Q: The target is flagellar protein FlgN from Lachnospiraceae: MNEELLLEILKQYRKQYNHVNEISRITRELETALQRNDTVSVQLLLGMRGEEMAEADGCRKNIRILSENVQEEDRERMERLLCAEPEVIRMEEGLTRQESSFLNQISDMHQKIKGILKAVVEVDKVLSKRLAGEKSYYVS

The starting antibody Fv is: VH: QVQLVQSGAEVKKPGASVKVSCKAFGYTFIDFLMHWVRQAPGQGLEWVGWIKTRSGETNYAQKFQGRVTMTRDTSISTAYMELSRLRSDDTAVYYCARESSETGDGLIWGQGTMVTVSS VL: DIQMTQSPSSVSASVGDRVTIACRASESVIFSLNWYQQRPGKAPQLLIYADEDLASGVPSRFSGSGSGTDFTLTINSLQPEDFATYYCQQMRSDPLTFGGGTKLEIK

This is the structural model for those sequences.
Amino acid sequence: MNEELLLEILKQYRKQYNHVNEISRITRELETALQRNDTVSVQLLLGMRGEEMAEADGCRKNIRILSENVQEEDRERMERLLCAEPEVIRMEEGLTRQESSFLNQISDMHQKIKGILKAVVEVDKVLSKRLAGEKSYYVS
Amino acid sequence: QVQLVQSGAEVKKPGASVKVSCKAFGYTFIDFLMHWVRQAPGQGLEWVGWIKTRSGETNYAQKFQGRVTMTRDTSISTAYMELSRLRSDDTAVYYCARESSETGDGLIWGQGTMVTVSS
Amino acid sequence: DIQMTQSPSSVSASVGDRVTIACRASESVIFSLNWYQQRPGKAPQLLIYADEDLASGVPSRFSGSGSGTDFTLTINSLQPEDFATYYCQQMRSDPLTFGGGTKLEIK
Repeated sequence: MNEELLLEILKQYRKQYNHVNEISRITRELETALQRNDTVSVQLLLGMRGEEMAEADGCRKNIRILSENVQEEDRERMERLLCAEPEVIRMEEGLTRQESSFLNQISDMHQKIKGILKAVVEVDKVLSKRLAGEKSYYVS
Repeated sequence: QVQLVQSGAEVKKPGASVKVSCKAFGYTFIDFLMHWVRQAPGQGLEWVGWIKTRSGETNYAQKFQGRVTMTRDTSISTAYMELSRLRSDDTAVYYCARESSETGDGLIWGQGTMVTVSS
Repeated sequence: DIQMTQSPSSVSASVGDRVTIACRASESVIFSLNWYQQRPGKAPQLLIYADEDLASGVPSRFSGSGSGTDFTLTINSLQPEDFATYYCQQMRSDPLTFGGGTKLEIK
């Protein structure tokens, strides 16, 4: 396992987590602004959230690129352990302390990001209906 | 909720052995490593070692090699640390500690077991 | 072995003060640095993990920062319950090692 590669992947996950937290915060502000019909704030907040979404997407793309840059001998092990449950990672034989720690933190960040984005998507479906003023713009 | 409950205080003479127990509650015992850390009176924290509760594999600090034995009984979710050939400078509070569920890093501590070694 | 050097060894401060505690590792422990609070007669409790992440239930007045070898714990508005000893600890490699502690006392 390449510790330097895991460190670079972890850096991207931590960046993504920070941007996703900002997306969540701004989404809650959007909800409030829409409820009070503050159209100026809504337009500002949509722009700010769009910038955060672009940054988060950049992190996701970087993670994909880094993950594909693994040596063939490590590929099966990386596929099994990347984003695995922390308990599995800690009990895996042959990992250095550092490899185990980075894999564990990556898994934790991945789960937190997924949870936040899932919640944001549910709120955004409601907000998008209000912004459009029309039904059925979003297909399930 | 996670809880580690340790055995009671021990008073031992130099040359004796002590075995401290640590019973785990509120989580799946075999899924987490158990660490042991000690603290001499008025002093800092010193790592003794860990045990993989599933396999029984151990790793000890060099200072304790040959004097410490860590074991566990998975049927009662209990870890043990035995320290032999006790000396007065082994007088300390001995803590068991599990890695935190939030990170896989960081430690959640038992209440500690005072071991006093005196003539 | 990774040596952890903590400073100062003690701090006198008043309620409401901003306090900083430094920790230096002899080699990089990036994303592997923890902070613990230990009140007298009690077991240590996790405050900060992975350099800067707050443990569950820890007040936001606590924050951690670091550059891989140099780390800081900050308490932004000291409360009466914050008078304790603080330890940094690296979890990068065995043996796990701790800083020497910083005792925070009321002025």

A: All structures and binding changes discussed here are computed, not measured.

Q: With each chain numbered sequentially, what does light Phe31Met do in the first round?

A: This CDR-L1 phenylalanine rests against target Leu7, Leu10, Lys11, Arg14 and Phe102, and its backbone hydrogen-bonds to target Gln105. With methionine, predicted affinity is far lower, so the start remains the template. No reliable pose emerges, but the broad ring probably covers this helical surface better than a flexible chain.

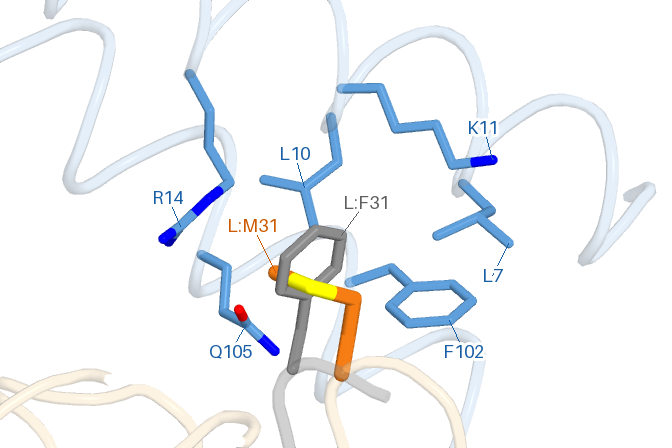
Light Phe31Met, old side chain gray and new orange, with target Leu7, Leu10, Lys11, Arg14, Phe102 and Gln105 in blue. Here and below, any dashes link polar atoms that lie close in one sampled model; the discussion ignores those that don't recur across predictions.

Q: What about heavy Asp105Asn?

A: The CDR-H3 aspartate hydrogen-bonds to target Ser101 and Gln105. Predicted binding is improved, and this becomes the template. Asparagine only grazes those residues, while heavy Asp31 gains a salt bridge to target Arg90. Shedding a charge may make burial easier, but the local contacts don't explain the gain.

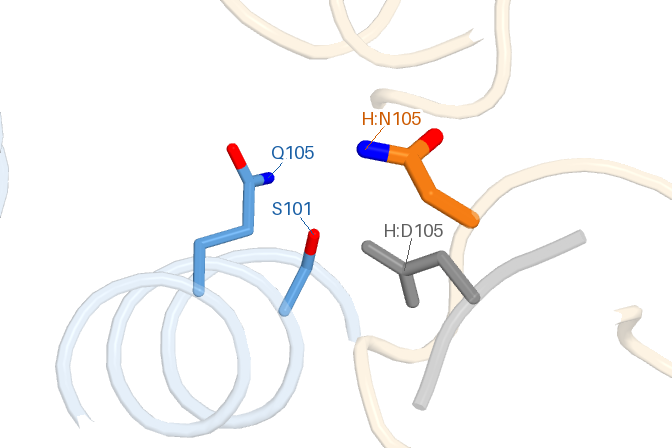
Heavy Asp105Asn beside target Ser101 and Gln105.

Q: And light Phe31Met on this template?

A: Here the ring lies against target Leu7, Leu10, Lys11 and Arg14. The calculation strongly disfavors the swap, so phenylalanine stays. Methionine keeps the backbone bond to target Gln105 but loses target Leu7 and Lys11, suggesting that the ring's breadth matters.

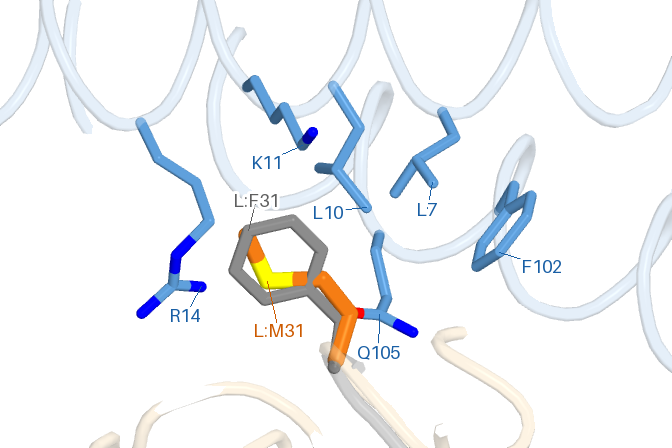
Light Phe31Met with target Leu7, Leu10, Lys11, Arg14, Phe102 and Gln105.

Q: How does heavy Glu102Pro fare?

A: This CDR-H3 glutamate only brushes target Asn104. Proline is expected to hurt and is not kept. It makes the same faint contact, so the cost may lie in constraining the loop's backbone.

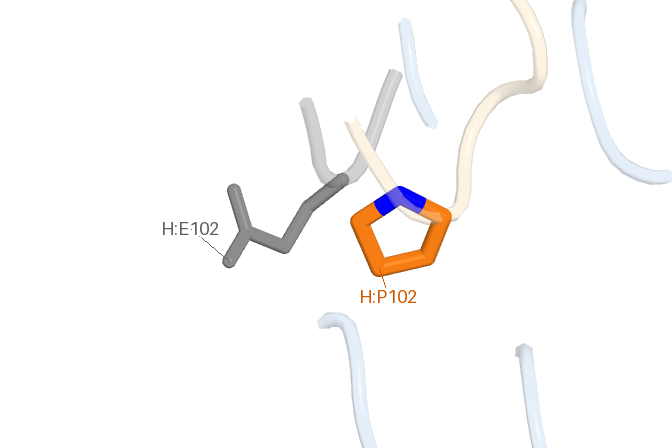
Heavy Glu102Pro, with the old binder laid onto the new pose.

Q: What happens with light Arg92Phe?

A: The CDR-L3 arginine forms a salt bridge with target Glu3, and both hydrogen-bonds to and leans on target Gln98. Predicted binding is greatly reduced, and the template stands. Phenylalanine still touches that glutamine, and light Ile30 gains contact with target Phe102, but this apparently cannot replace the lost polar bonds.

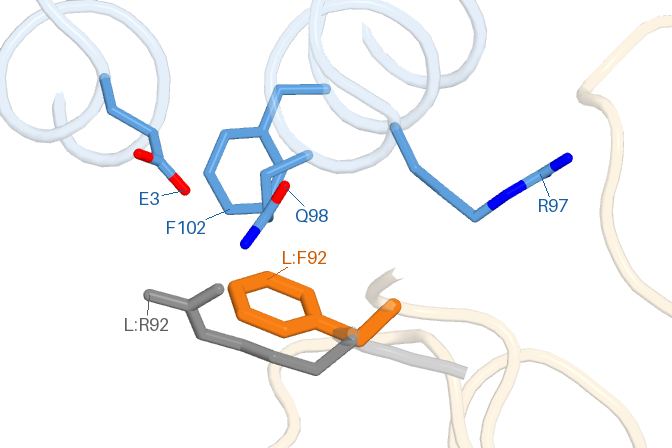
Light Arg92Phe with target Glu3, Arg97, Gln98 and Phe102.

Q: And heavy Arg54Met?

A: This CDR-H2 arginine just reaches target Met91. Predicted binding is essentially unchanged, so arginine remains. Methionine finds no lasting contact, suggesting that the position contributes little in this template.

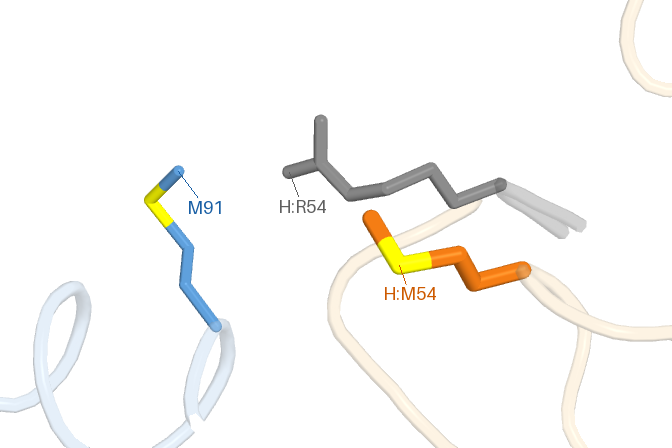
Heavy Arg54Met near target Met91.

Q: What does light Arg92Ser do?

A: It replaces the arginine that holds target Glu3 and Gln98. Predicted affinity is lower, and the swap is dropped. Serine bonds to that glutamine through both backbone and side chain, perhaps why it costs less than phenylalanine, but it too loses the salt bridge. Heavy Asp31 also gives up its bridge to target Arg90 and approaches the like-charged target Glu87.

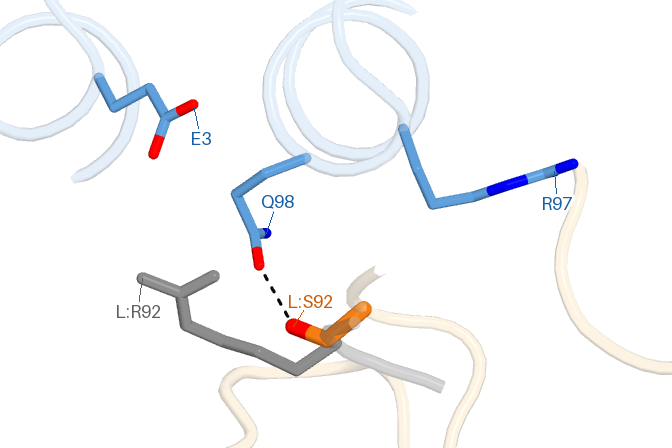
Light Arg92Ser with target Glu3, Arg97 and Gln98.

Q: How about heavy Leu33Tyr?

A: The CDR-H1 leucine hardly meets target Arg97. Tyrosine is predicted to improve binding and joins the template. Both it and heavy Trp50 now press against that arginine, whose long chain and flat charged end probably suit aromatic neighbours.

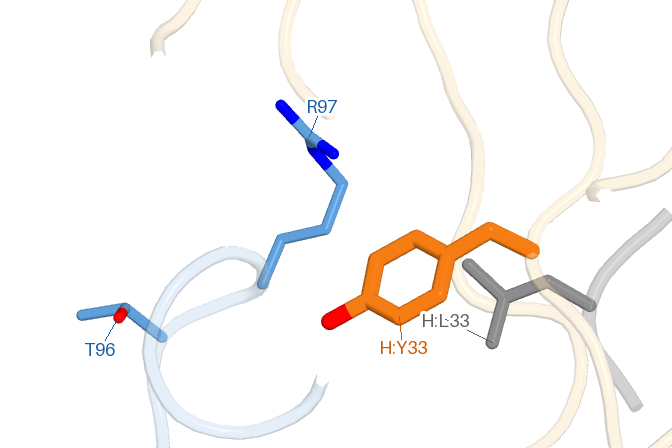
Heavy Leu33Tyr beside target Thr96 and Arg97.

Q: What comes of light Asp94Tyr?

A: This CDR-L3 aspartate makes a salt bridge with target Arg97. Predicted affinity is much lower, so aspartate stays. The new tyrosine lies against the arginine, but the charge pairing is gone, and heavy Tyr33 and Trp50 lose their packing there. The acid may hold the arginine in place for those rings.

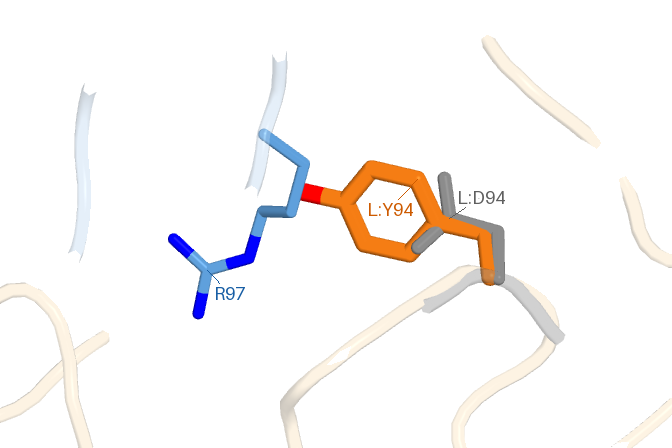
Light Asp94Tyr at target Arg97, with the old binder laid onto the new pose.

Q: And the round with heavy Arg54Asn?

A: The arginine skims target Arg90 and Met91. The swap leaves predicted binding about the same and is not adopted. Asparagine skims only target Arg90, so there seems to be little to lose or gain.

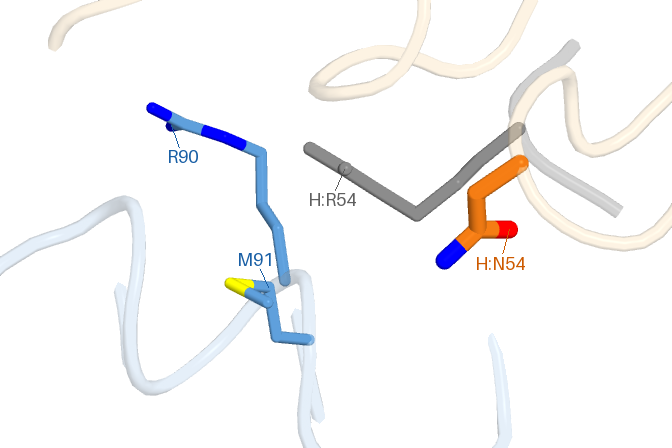
Heavy Arg54Asn near target Arg90 and Met91.

Q: What about heavy Glu102Gln?

A: In this template, glutamate rests on target Pro86, and its backbone hydrogen-bonds to target Asn104. The calculation favors neither version, so glutamate remains. Glutamine keeps the packing and shifts the backbone bond to target Arg90, while heavy Glu99 loses its salt bridge to target Arg97. The charge at heavy 102 appears dispensable.

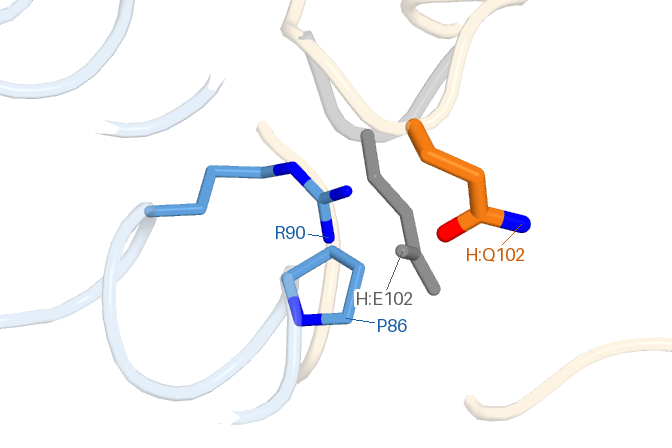
Heavy Glu102Gln with target Pro86 and Arg90.

Q: How does heavy Asp31Gly fare?

A: This CDR-H1 aspartate sits against target Arg90 in a salt bridge. Predicted affinity is higher, and glycine enters the template. It scarcely touches that arginine, but heavy Ile30 now meets target Met91, and heavy Tyr33 and Arg54 hydrogen-bond to the backbones of target Arg97 and Met91, respectively. Glycine may let the loops settle closer, outweighing the lost bridge.

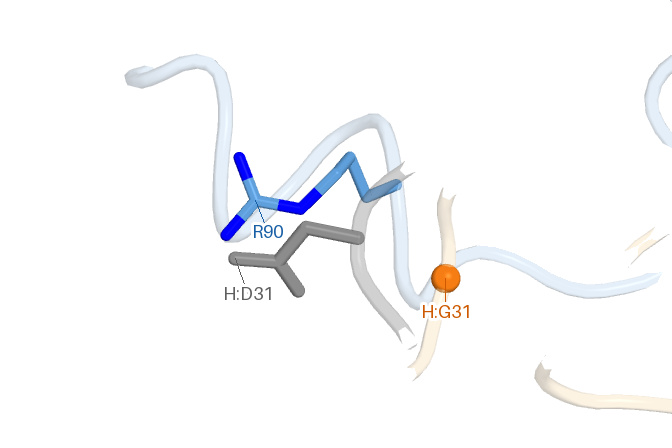
Heavy Asp31Gly near target Arg90, with the old binder laid onto the new pose.

Q: What happens with heavy Tyr33Ser?

A: Tyrosine lies along target Arg97 and bonds to its backbone. Serine is predicted to impair binding severely and is not kept. It makes no stable contact, heavy Trp50 loses that arginine, and heavy Ile30's packing and Arg54's hydrogen bond at target Met91 disappear. Like leucine, serine probably lacks the reach needed here.

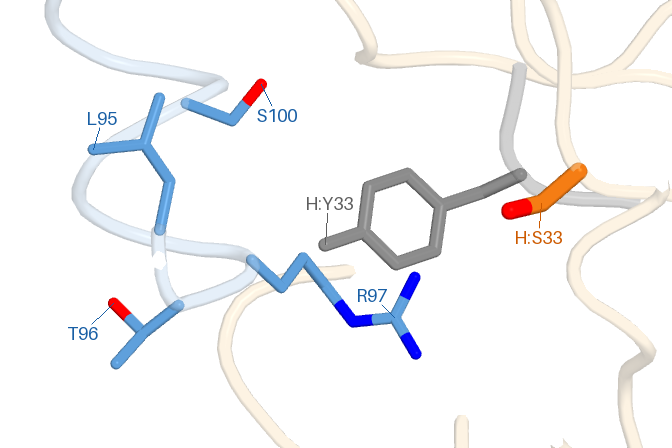
Heavy Tyr33Ser with target Leu95, Thr96, Arg97 and Ser100.

Q: And light Leu96Tyr?

A: This CDR-L3 leucine lightly touches target Arg97. Predicted binding is reduced, so leucine stays. Tyrosine packs against and hydrogen-bonds to the arginine, but light Asp94 loses its salt bridge there, and light Asp53 nears the like-charged target Asp108. The new contacts seem a poor trade.

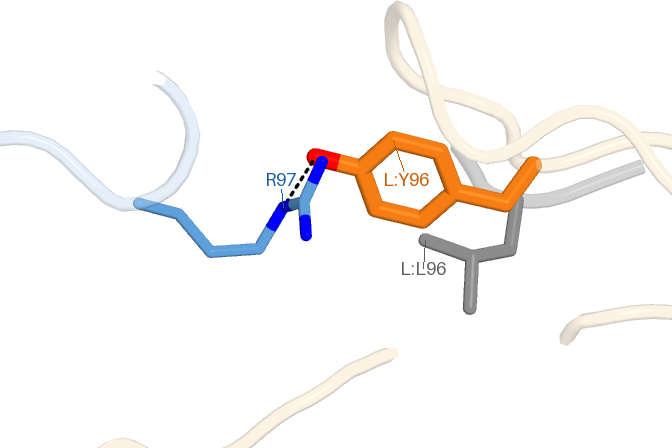
Light Leu96Tyr beside target Arg97.

Q: What about light Leu96Asn?

A: Again the leucine starts at the fringe of target Arg97. The calculation disfavors asparagine, leaving the template as it is. The contact stays faint and explains little, though both swaps here bring light Asp53 near target Asp108, a possible source of repulsion.

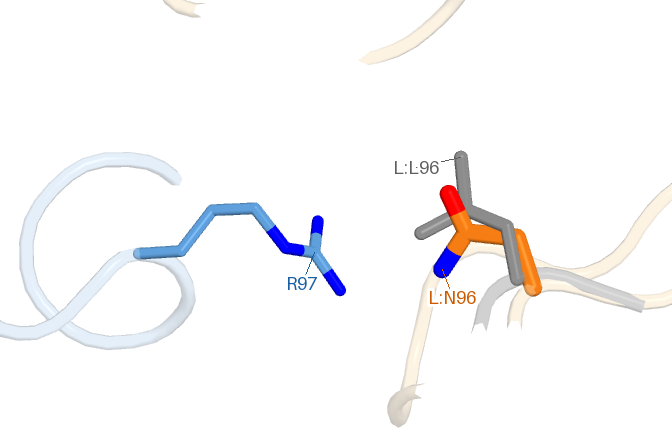
Light Leu96Asn beside target Arg97.

Q: What does heavy Glu102Tyr do?

A: The glutamate now only grazes target Asp108. Tyrosine is expected to hurt and is left out. It merely brushes target Asn104 and Asp108, while heavy Arg54 loses its bond to the backbone of target Met91. Its bulk may disturb the fit where the similarly sized glutamine was a workable stand-in for glutamate.

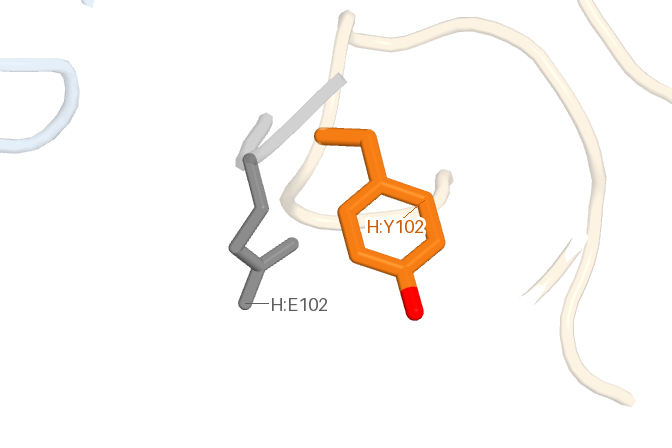
Heavy Glu102Tyr, with no target residue close enough to be drawn.

Q: Which design ranks best overall?

A: The one carrying heavy Asp31Gly + Leu33Tyr + Asp105Asn, whose predicted affinity is far higher than the start's and whose interface is confidently modelled: VH: QVQLVQSGAEVKKPGASVKVSCKAFGYTFIGFYMHWVRQAPGQGLEWVGWIKTRSGETNYAQKFQGRVTMTRDTSISTAYMELSRLRSDDTAVYYCARESSETGNGLIWGQGTMVTVSS VL: DIQMTQSPSSVSASVGDRVTIACRASESVIFSLNWYQQRPGKAPQLLIYADEDLASGVPSRFSGSGSGTDFTLTINSLQPEDFATYYCQQMRSDPLTFGGGTKLEIK

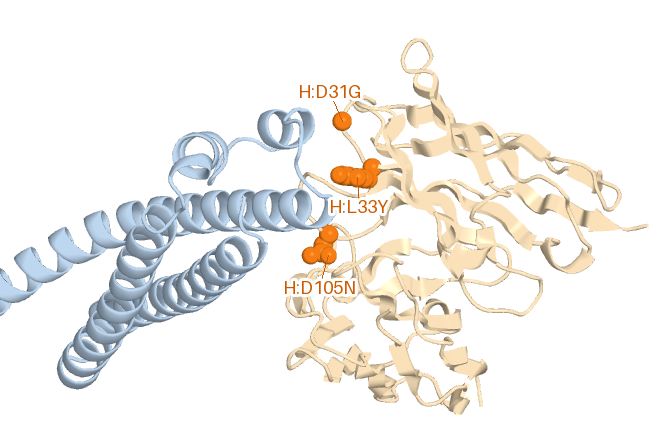
The whole final complex, target pale blue and binder pale orange, with side chains that differ from the start as orange spheres.

Q: So what does this target want from a binder?

A: The predictions favor surrounding target Arg97 with aromatic rings, heavy Tyr33 and Trp50, and with acids, light Asp94 and heavy Glu99. They also favor the broad ring of light Phe31 across the target helix from Leu7 to Arg14, and the positive charge of light Arg92 opposite target Glu3.

Around these anchors, they prefer glycine at heavy 31 and neutral asparagine at heavy 105 to aspartate, and leucine at light 96. Heavy Arg54 tolerates swaps in earlier templates, but in the best design it engages target Met91 and Glu93, so that freedom may not persist. The predictions disfavor proline or tyrosine at heavy 102, shrinking the rings at light 31 or heavy 33, and trading the CDR-L3 salt bridges for aromatic packing.